# Reshaping a minibinder against an octopus MD-2-related protein

The target is the MD-2-related lipid-recognition domain-containing protein of Octopus vulgaris.

Target sequence: MNGILECEKTRKTSLSYLTRLKALVTAYFCGSAADLGTPTDVRVSDCTKSPCILKKNTNVSIEVDFTATADVQTVKDAVYGIIAGIHVPFPTSQPDACKDKGLTCPLKKGQKYTYKSVIPISSTYPDIQLVVEYTIKNEDKKPVFCIDIPAMIQ

Starting binder: GRVEEFERKLEEIKGNPALFKFFASIFLETFPSEEELKEFFIEKNGFSSEEADEAVEIFERAMREFLEENQ

Predicted complex (target, then binder):
């Protein structure tokens, strides 16, 4: 009860509250408090509301703002499509998130970063509704963040 | 159980031949061996080793049935 009423009241008075609502529209945070980073925003190219339309024969870019909550030496990413509740690996060109993905490794605790990734949408993909899940993990395979993006391939 | 749920979900995907073909081709290209596929099911589905063995068998059976039905 009190959380809902407080949210409605702050909704009327704060730009940062409106920014948080926008982030909730396009993506969900699927991580836990034990993660080595805290995501604060997700931006998907040409997407302002859920589900994001992923057009065939185009490149889709994603940016994730996050704060490192621990020191991280190296980062690797993985992308999945969740189809009918089953995780399907979504092909990427290479898994090293320290290379050409907007990050300067090592990551320092307390610092803010923007992760950037580009995924080509092949013309061979069927028209489907799925959830695109981005995860990045440190040198010991511990999660840094997890993002779920409801999407439709067209 | 979890494996029976996986089988039901896989049958749902199989009901759309274009989707199943896409789904299966990704798995075959990504996991060239049964052991790699098994490790994926353990990691992402949280299956025990025995559950993952069953899931691999279920997936391979679905592949065989799909090819027979769509030749």
């Amino acid at each position: 009860m009190n959380g809902i009423l407080e949210c409605e009241k702050t909704r009327k008075t704060s730009l940062s509250y409106l920014t948080r609502l926008k982030a909730l529209v396009t993506a969900y945070f699927c991580g836990s408090a034990a993660d080595l980073g805290t995501p604060t925003d997700v931006r998907v190219s040409d997407c302002t509301k859920s589900p994001c339309i992923l057009k065939k024969n185009t490149n889709v870019s994603i940016e994730v703002d996050f704060t490192a909550t621990a020191d991280v030496q190296t980062v690797k990413d993985a992308v999945y499509g969740i189809i009918a509740g089953i995780h399907v690996p979504f092909p990427t060109s290479q898994p090293d998130a320290c290379k050409d993905k907007g990050l300067t490794c090592p990551l320092k605790k307390g610092q803010k970063y923007t992760y950037k990734s580009v995924i080509p949408i092949s013309s061979t993909y069927p028209d489907i509704q799925l959830v695109v899940e981005y995860t990045i993990k440190n040198e010991d395979k511990k999660p840094v963040f997890c993002i779920d993006i409801p999407a439709m391939i067209q | 159980g979890r494996v029976e749920e996986f089988e039901r979900k896989l049958e749902e995907i199989k009901g759309n031949p274009a989707l199943f073909k896409f789904f299966a081709s990704i798995f075959l290209e990504t996991f060239p061996s049964e052991e790699e596929l098994k490790e994926f099911f353990i990691e992402k589905n949280g299956f025990s080793s025995e559950e993952a063995d069953e899931a691999v068998e279920i997936f391979e059976r679905a592949m065989r049935e799909f090819l027979e039905e769509n030749q």

All structures and binding effects here are computed estimates, untested by experiment.

## 1. Binder Glu12 and Phe22

The starting binder, the first template, receives two replacements: glutamate 12 to aspartate and phenylalanine 22 to asparagine. Glu12, in helix 1, grazes target Ala84; Phe22, in helix 2, rests against target Tyr125, Pro126 and Ile128. Predicted binding deteriorates sharply, so the template stays. No reliable complex emerges, probably because small, polar asparagine cannot cover that hydrophobic patch.

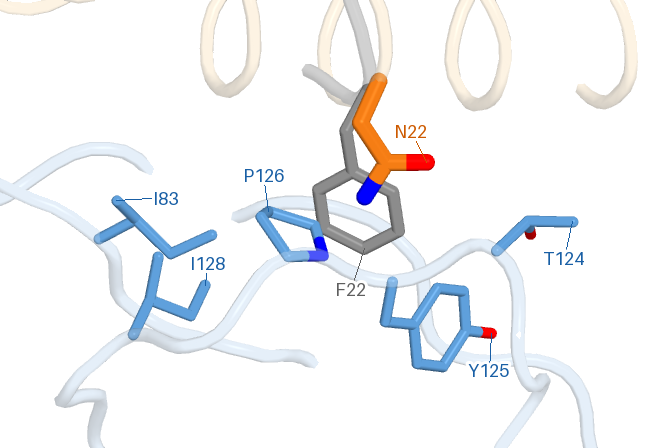
Phenylalanine 22 (gray) to asparagine (orange), with target residues including Tyr125, Pro126 and Ile128 in blue. These views use one predicted model apiece and draw its polar contacts as dashes; the text follows the consensus of the predictions, so the two can differ.

## 2. Binder Lys9 and Phe22

This design changes lysine 9 to arginine and phenylalanine 22 to tryptophan. Lys9, in helix 1, lies along target Gly85 and Ile86; Phe22 covers the patch around target Pro126. For predicted binding, the pair is beneficial, and this becomes the template. Arg9 adds target Ala84, while Trp22 keeps the patch and also reaches target Ile83 and Phe90. The larger ring plausibly buries more nonpolar surface, though either replacement could be responsible.

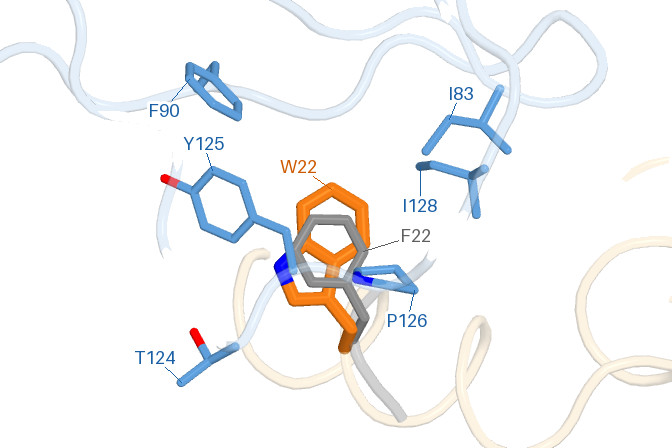
Phenylalanine 22 to tryptophan, among target Ile83, Phe90, Tyr125, Pro126 and Ile128.

## 3. Binder Phe6 and Glu12

Helix 1 takes phenylalanine 6 to asparagine and glutamate 12 to methionine. Phe6 leans on target Ile86, and Glu12 skims target Ala84. The variant is predicted to perform worse than the template. Met12 settles against target Ala84, but Asn6 makes no lasting contact and binder Leu10 and Ile13 lose their hold. Losing the ring may loosen this helix.

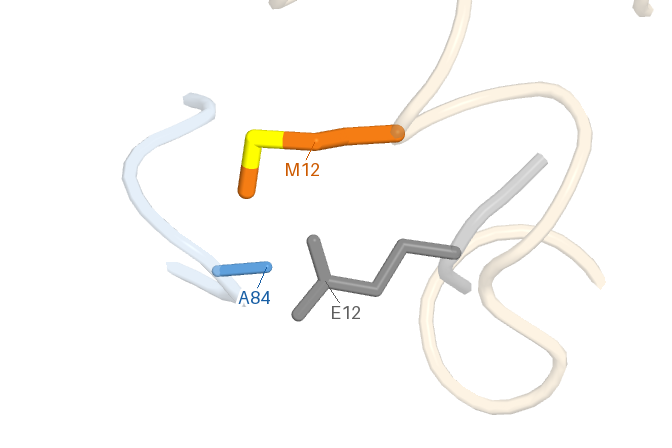
Glutamate 12 to methionine near target Ala84, with the old binder superimposed on the new pose.

## 4. Binder Arg9 and Phe27

The replacements are arginine 9 to leucine and phenylalanine 27 to threonine. Arg9 spans target Ala84 through Ile86; Phe27, in helix 2, covers target Val88 and Pro89. The computed outcome, relative to the template, is a heavy loss. The binder finds no dependable placement, perhaps because leucine lacks arginine's reach and threonine offers little hydrophobic surface.

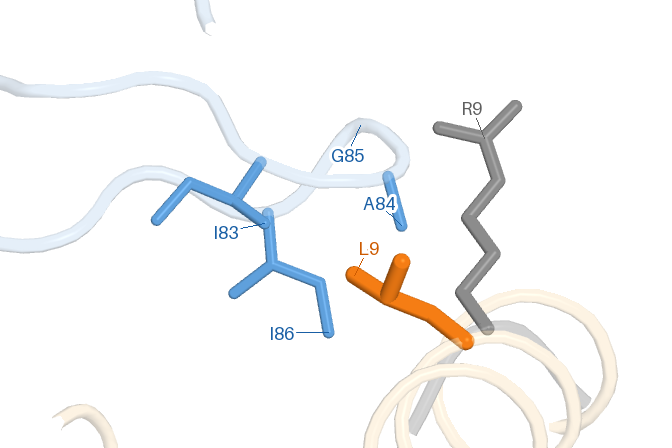
Arginine 9 to leucine beside target Ile83 through Ile86, with the variant overlaid on the earlier pose.

## 5. Binder Phe40 and Glu43

Helix 3 takes phenylalanine 40 to tryptophan and glutamate 43 to alanine. Phe40 meets target Tyr80, His87 and Pro89, and Glu43 forms a salt bridge with target Lys137. Binding drops steeply, according to the model. No convincing complex forms; tryptophan may be too bulky here, and alanine cannot pair with a charge.

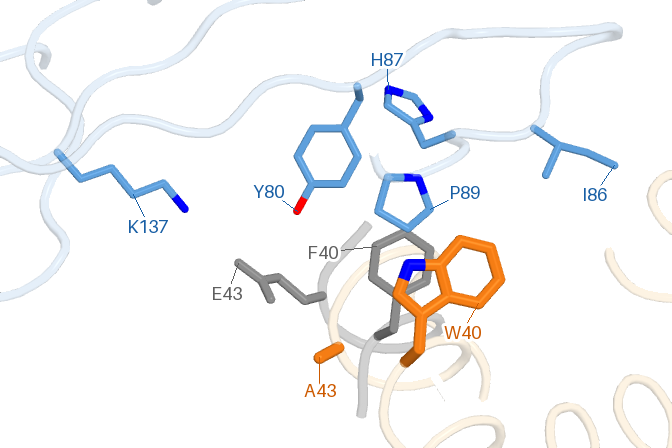
Phenylalanine 40 to tryptophan and glutamate 43 to alanine, near target Tyr80, His87, Pro89 and Lys137.

## 6. Binder Phe27 and Glu43

Next come phenylalanine 27 to leucine, over target Val88 and Pro89, and glutamate 43 to isoleucine, at the salt bridge to target Lys137. Predicted binding falls far below the template's. With no trustworthy pose, one can only infer that the flat ring, the charge pair or both matter.

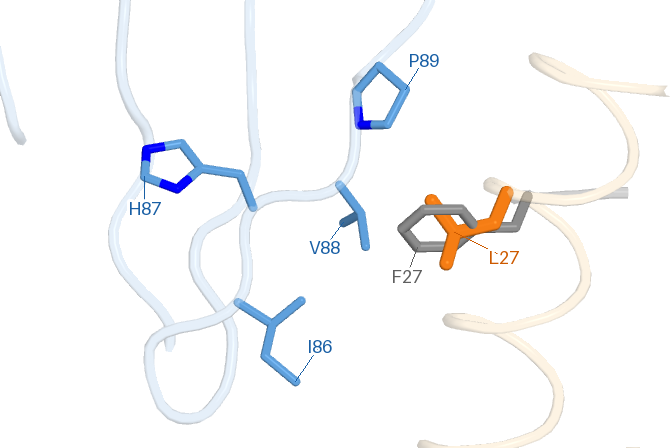
Phenylalanine 27 to leucine, beside target Ile86 through Pro89.

## 7. Binder Arg9 and Phe23

This design changes arginine 9 to methionine and phenylalanine 23 to tyrosine. Arg9 follows target Ala84 through Ile86; Phe23, in helix 2, contacts target Ile86 and Val88. For modeled binding, the pair is very harmful. The binder's placement becomes uncertain. Methionine lacks arginine's hydrogen-bond donors, and tyrosine may bury a hydroxyl among nonpolar groups.

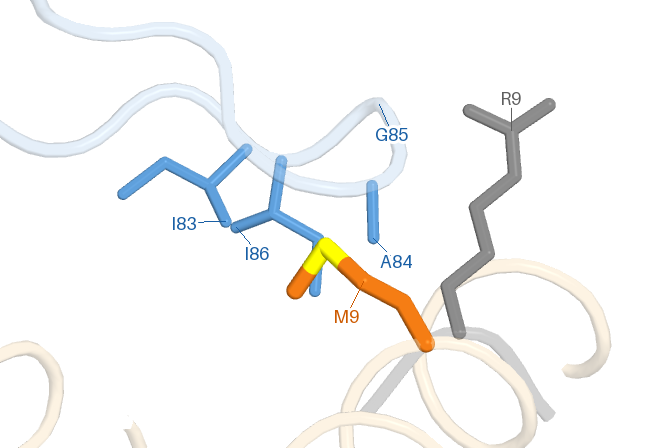
Arginine 9 to methionine near target Ile83 through Ile86, with the variant overlaid on the earlier pose.

## 8. Binder Phe6 and Leu10

Two helix 1 residues touching target Ile86 change: phenylalanine 6 to isoleucine and leucine 10 to tyrosine. The variant is expected to perform far worse than the template. No credible pose results; shifting the aromatic bulk one turn along the helix may spoil the fit.

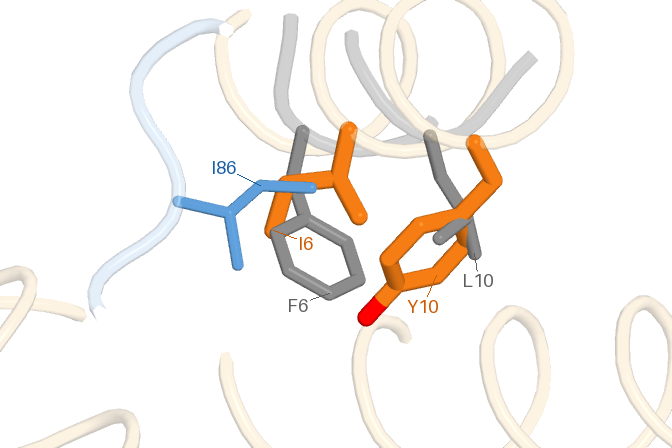
Leucine 10 to tyrosine and phenylalanine 6 to isoleucine, around target Ile86.

## 9. Binder Ile26 and Phe31

The replacements are isoleucine 26 to leucine and phenylalanine 31 to leucine. Ile26, in helix 2, touches target Val88 and Pro89; Phe31, in the following loop, touches target Pro89. The predicted outcome is a large gain, making this the template.

Leu26 keeps only target Val88, and Leu31 stays on target Pro89. Elsewhere, binder Phe23 gains target Ile83, binder Phe40 gains target Val88, and binder Asn45 hydrogen-bonds to the backbone of target His87, while binder Leu10 eases off target Ile86. The leucines, which cannot be credited separately, may let neighboring residues seat more closely.

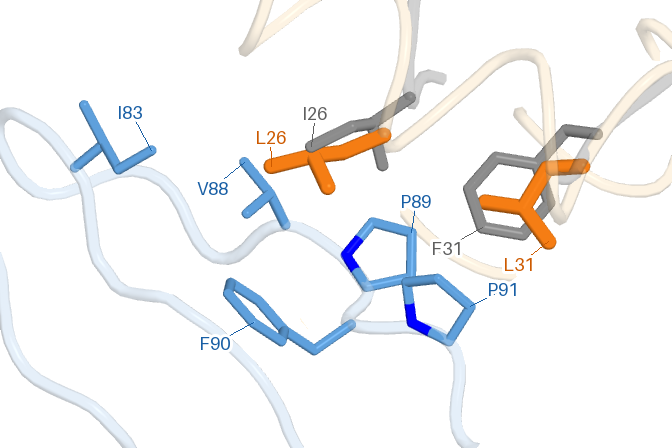
Isoleucine 26 to leucine and phenylalanine 31 to leucine, near target Val88, Pro89 and Phe90.

## 10. Binder Glu12 and Gly15

Helix 1 takes glutamate 12 to arginine and glycine 15 to alanine. Glu12 only brushes target Ala84, and Gly15 has no lasting contact. Binding holds about steady in the model, and the template is kept. Arg12 and Ala15 are just as peripheral, which likely explains why even a charge reversal is tolerated.

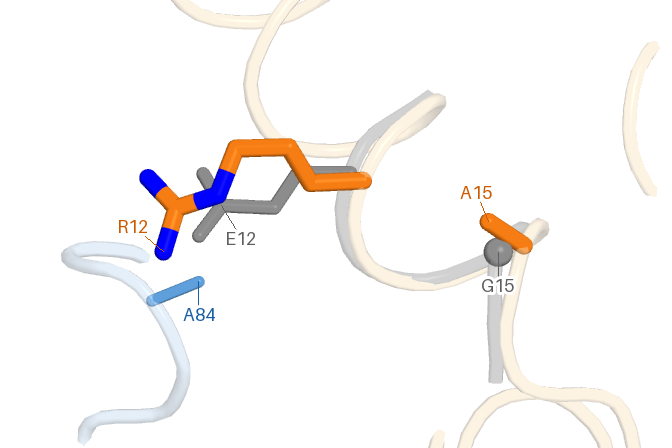
Glutamate 12 to arginine and glycine 15 to alanine, with target Ala84.

## 11. Binder Phe40 and Lys44

Here helix 3 takes phenylalanine 40 to methionine and lysine 44 to glutamate. Phe40 contacts target Tyr80 and His87 through Pro89; Lys44 lies on target Tyr80 and His87 and pairs with target Glu133. Predicted binding deteriorates greatly versus the template.

Met40 retains only target Tyr80 and Pro89, and binder Arg9 and Asn45 lose their hydrogen bonds to the target backbone. Glu44 pairs with target Lys137 but sits near target Glu133, so repulsion may compound the thinner packing.

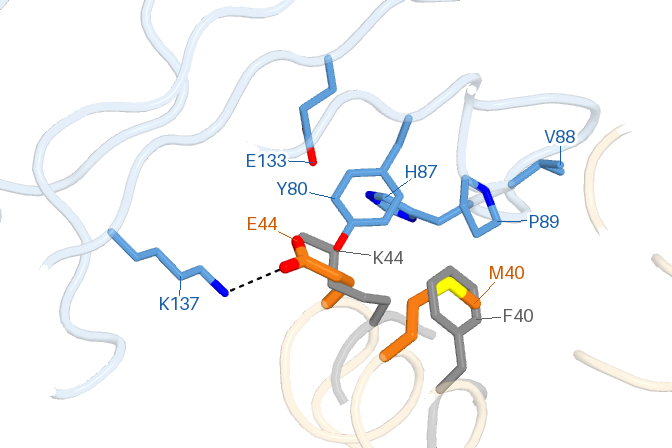
Lysine 44 to glutamate and phenylalanine 40 to methionine, near target Tyr80, His87, Glu133 and Lys137.

## 12. Binder Phe27 and Phe40

Both rings on target Val88 and Pro89 are replaced: phenylalanine 27 to aspartate and phenylalanine 40 to serine. For predicted binding, this is harmful. The binder shifts and Asp27 disengages, while Ser40 touches target Pro89 and hydrogen-bonds to the backbone of target His87. That bond probably cannot repay the lost hydrophobic burial.

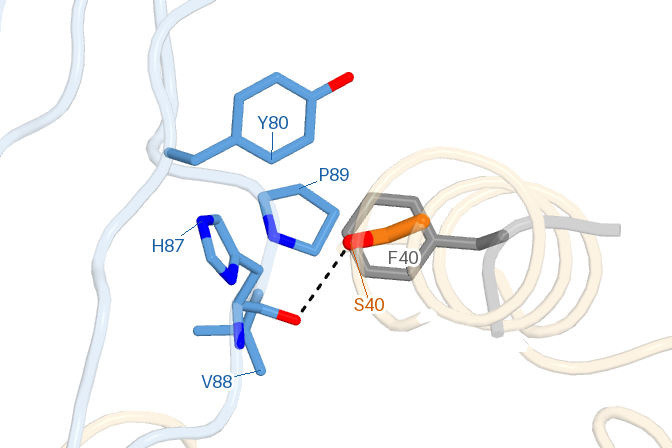
Phenylalanine 40 to serine, beside target Tyr80 and His87 through Pro89.

## 13. Binder Glu29 and Glu50

This design changes glutamate 29 to glutamine in helix 2 and glutamate 50 to aspartate in helix 4. Neither original residue consistently meets the target. The variant is predicted to perform on par with the template, which stays. Gln29 grazes target Pro91, Asp50 remains clear, and binder Leu26 reaches target Phe90, apparently to little effect.

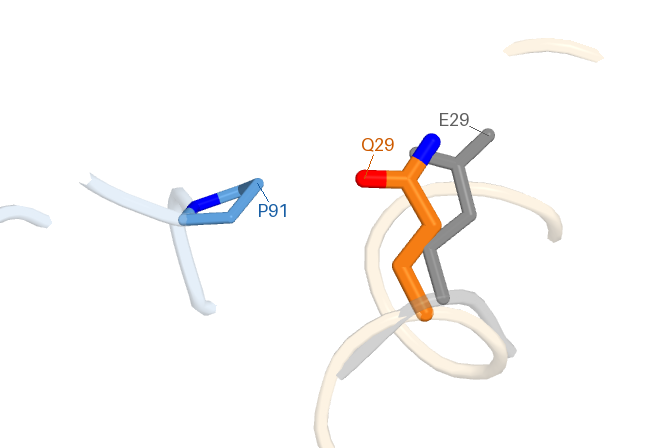
Glutamate 29 to glutamine, near target Pro91.

## 14. Binder Phe27 and Phe40

The replacements are phenylalanine 27 to leucine and phenylalanine 40 to isoleucine, both at target Val88 and Pro89. The computed outcome is a severe loss against the template. No reliable complex emerges, suggesting that hydrophobicity alone is insufficient. Contacts do not explain why the polar pair in design 12 costs less.

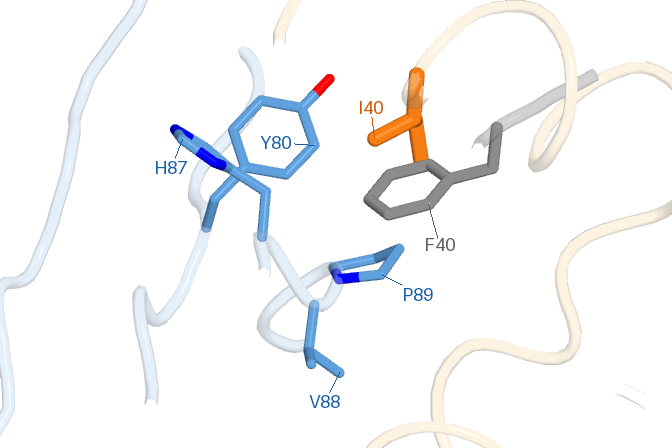
Phenylalanine 40 to isoleucine, beside target Tyr80 and His87 through Pro89.

## 15. Binder Phe23 and Lys44

Next are phenylalanine 23 to tryptophan and lysine 44 to arginine. Phe23 contacts target Ile83, Ile86 and Val88; Lys44 pairs with target Glu133. Binding drops sharply, per the model. Trp23 keeps the same partners, but its bulk may be what lifts binder Ile13 and Leu19 off target Ile83. Arg44 loses the salt bridge and approaches like-charged target Lys137.

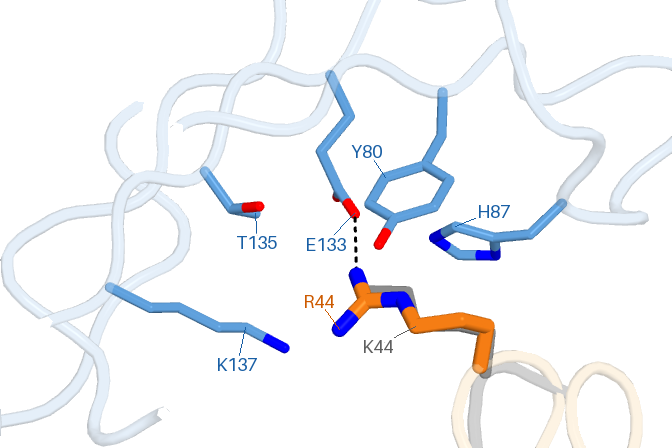
Lysine 44 to arginine, among target Tyr80, His87, Glu133 and Lys137.

## 16. Binder Leu10 and Leu19

This design changes leucine 10 to phenylalanine and leucine 19 to asparagine. Leu10 skims target Ile86; Leu19, in helix 2, touches target Ile83 and Ile128. Predicted binding deteriorates markedly versus the template. Phe10 engages target Ile86, but Asn19 trades target Ile83 for Pro126. A polar amide probably suits this oily surface poorly.

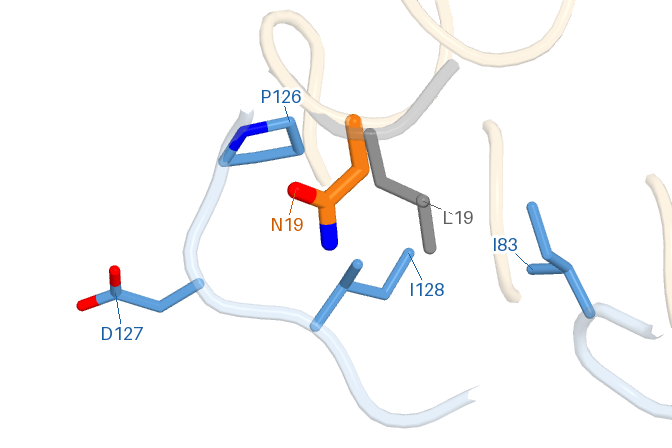
Leucine 19 to asparagine, near target Ile83, Pro126 and Ile128.

## 17. Binder Phe23 and Phe40

The replacements are phenylalanine 23 to valine, at target Ile83, Ile86 and Val88, and phenylalanine 40 to serine, at target Tyr80 and His87 through Pro89. For modeled binding, the pair is very harmful. Val23 loses target Ile86, Ser40 keeps only target Tyr80, and binder Phe27 releases target Val88 and Pro89. The smaller side chains likely leave the interface underfilled.

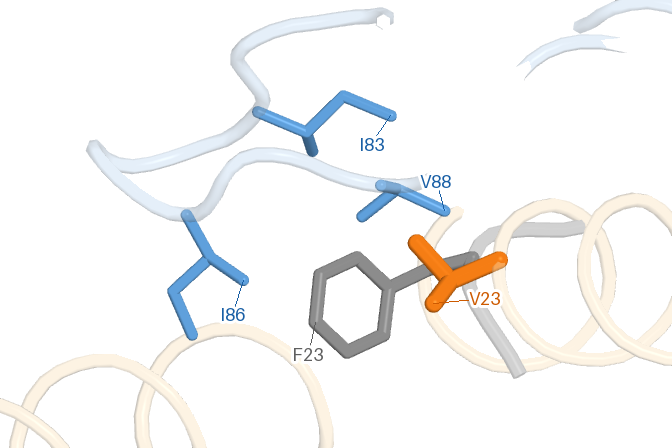
Phenylalanine 23 to valine, facing target Ile83, Ile86 and Val88.

## 18. Binder Leu10 and Phe27

This design changes leucine 10 to aspartate, at the edge of target Ile86, and phenylalanine 27 to lysine, over target Val88 and Pro89. The variant is expected to perform far worse than the template. Neither new residue holds a contact, and the binder shifts, pulling its Phe6 and Arg9 off target Ile86. Burying charges on this nonpolar surface is probably too costly.

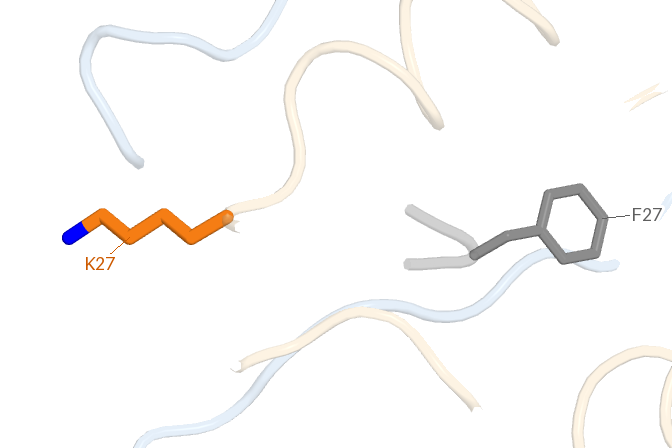
Phenylalanine 27 to lysine, with the old binder superimposed on the new pose and no target residue near enough to draw.

## 19. Binder Phe6 and Arg9

Helix 1 takes phenylalanine 6 to tyrosine and arginine 9 to lysine. Both originals touch target Ile86, and Arg9 hydrogen-bonds to the backbone of target Gly85. The predicted outcome is a large loss against the template. Both new residues still touch target Ile86, but Lys9 lacks the hydrogen bond, and binder Asn45 loses its own to target His87. These backbone bonds may help fix the binder's position.

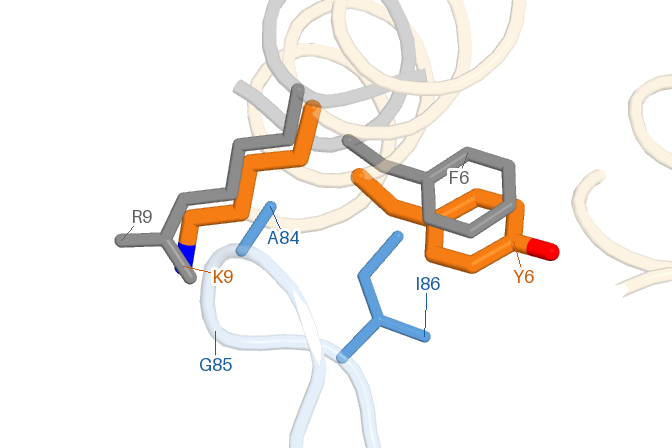
Arginine 9 to lysine and phenylalanine 6 to tyrosine, beside target Ala84, Gly85 and Ile86.

## What this target wants

Design 9 is the best overall, with a confidently modeled interface and far better predicted binding than the start. It carries lysine 9 to arginine, phenylalanine 22 to tryptophan, isoleucine 26 to leucine and phenylalanine 31 to leucine.

Final binder: GRVEEFERRLEEIKGNPALFKWFASLFLETLPSEEELKEFFIEKNGFSSEEADEAVEIFERAMREFLEENQ

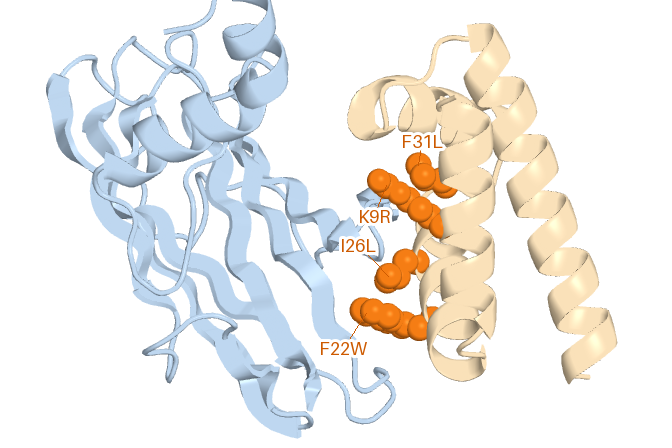
The final complex, with the target pale blue, the binder pale orange and side chains that differ from the start as orange spheres.

The predictions favor close hydrophobic cover of target Ile83 through Pro89: phenylalanines at binder positions 6, 23, 27 and 40, supported by Ile13, Leu19, Leu26, Thr30 and Leu31. They also favor a broad ring, binder Trp22, reaching target Phe90, Tyr125, Pro126 and Ile128. The preferred polar anchors are binder Arg9 and Asn45 on the backbone of target Gly85 and His87, and binder Lys44 and possibly Glu43 opposite target Glu133 and Lys137.

Because replacements come in pairs, individual preferences remain inferences. Binder positions 12, 15, 29 and 50 appear tolerant of some change. The predictions disfavor resizing the four phenylalanines, placing polar or charged groups on the hydrophobic face, and bringing like charges together around binder position 44.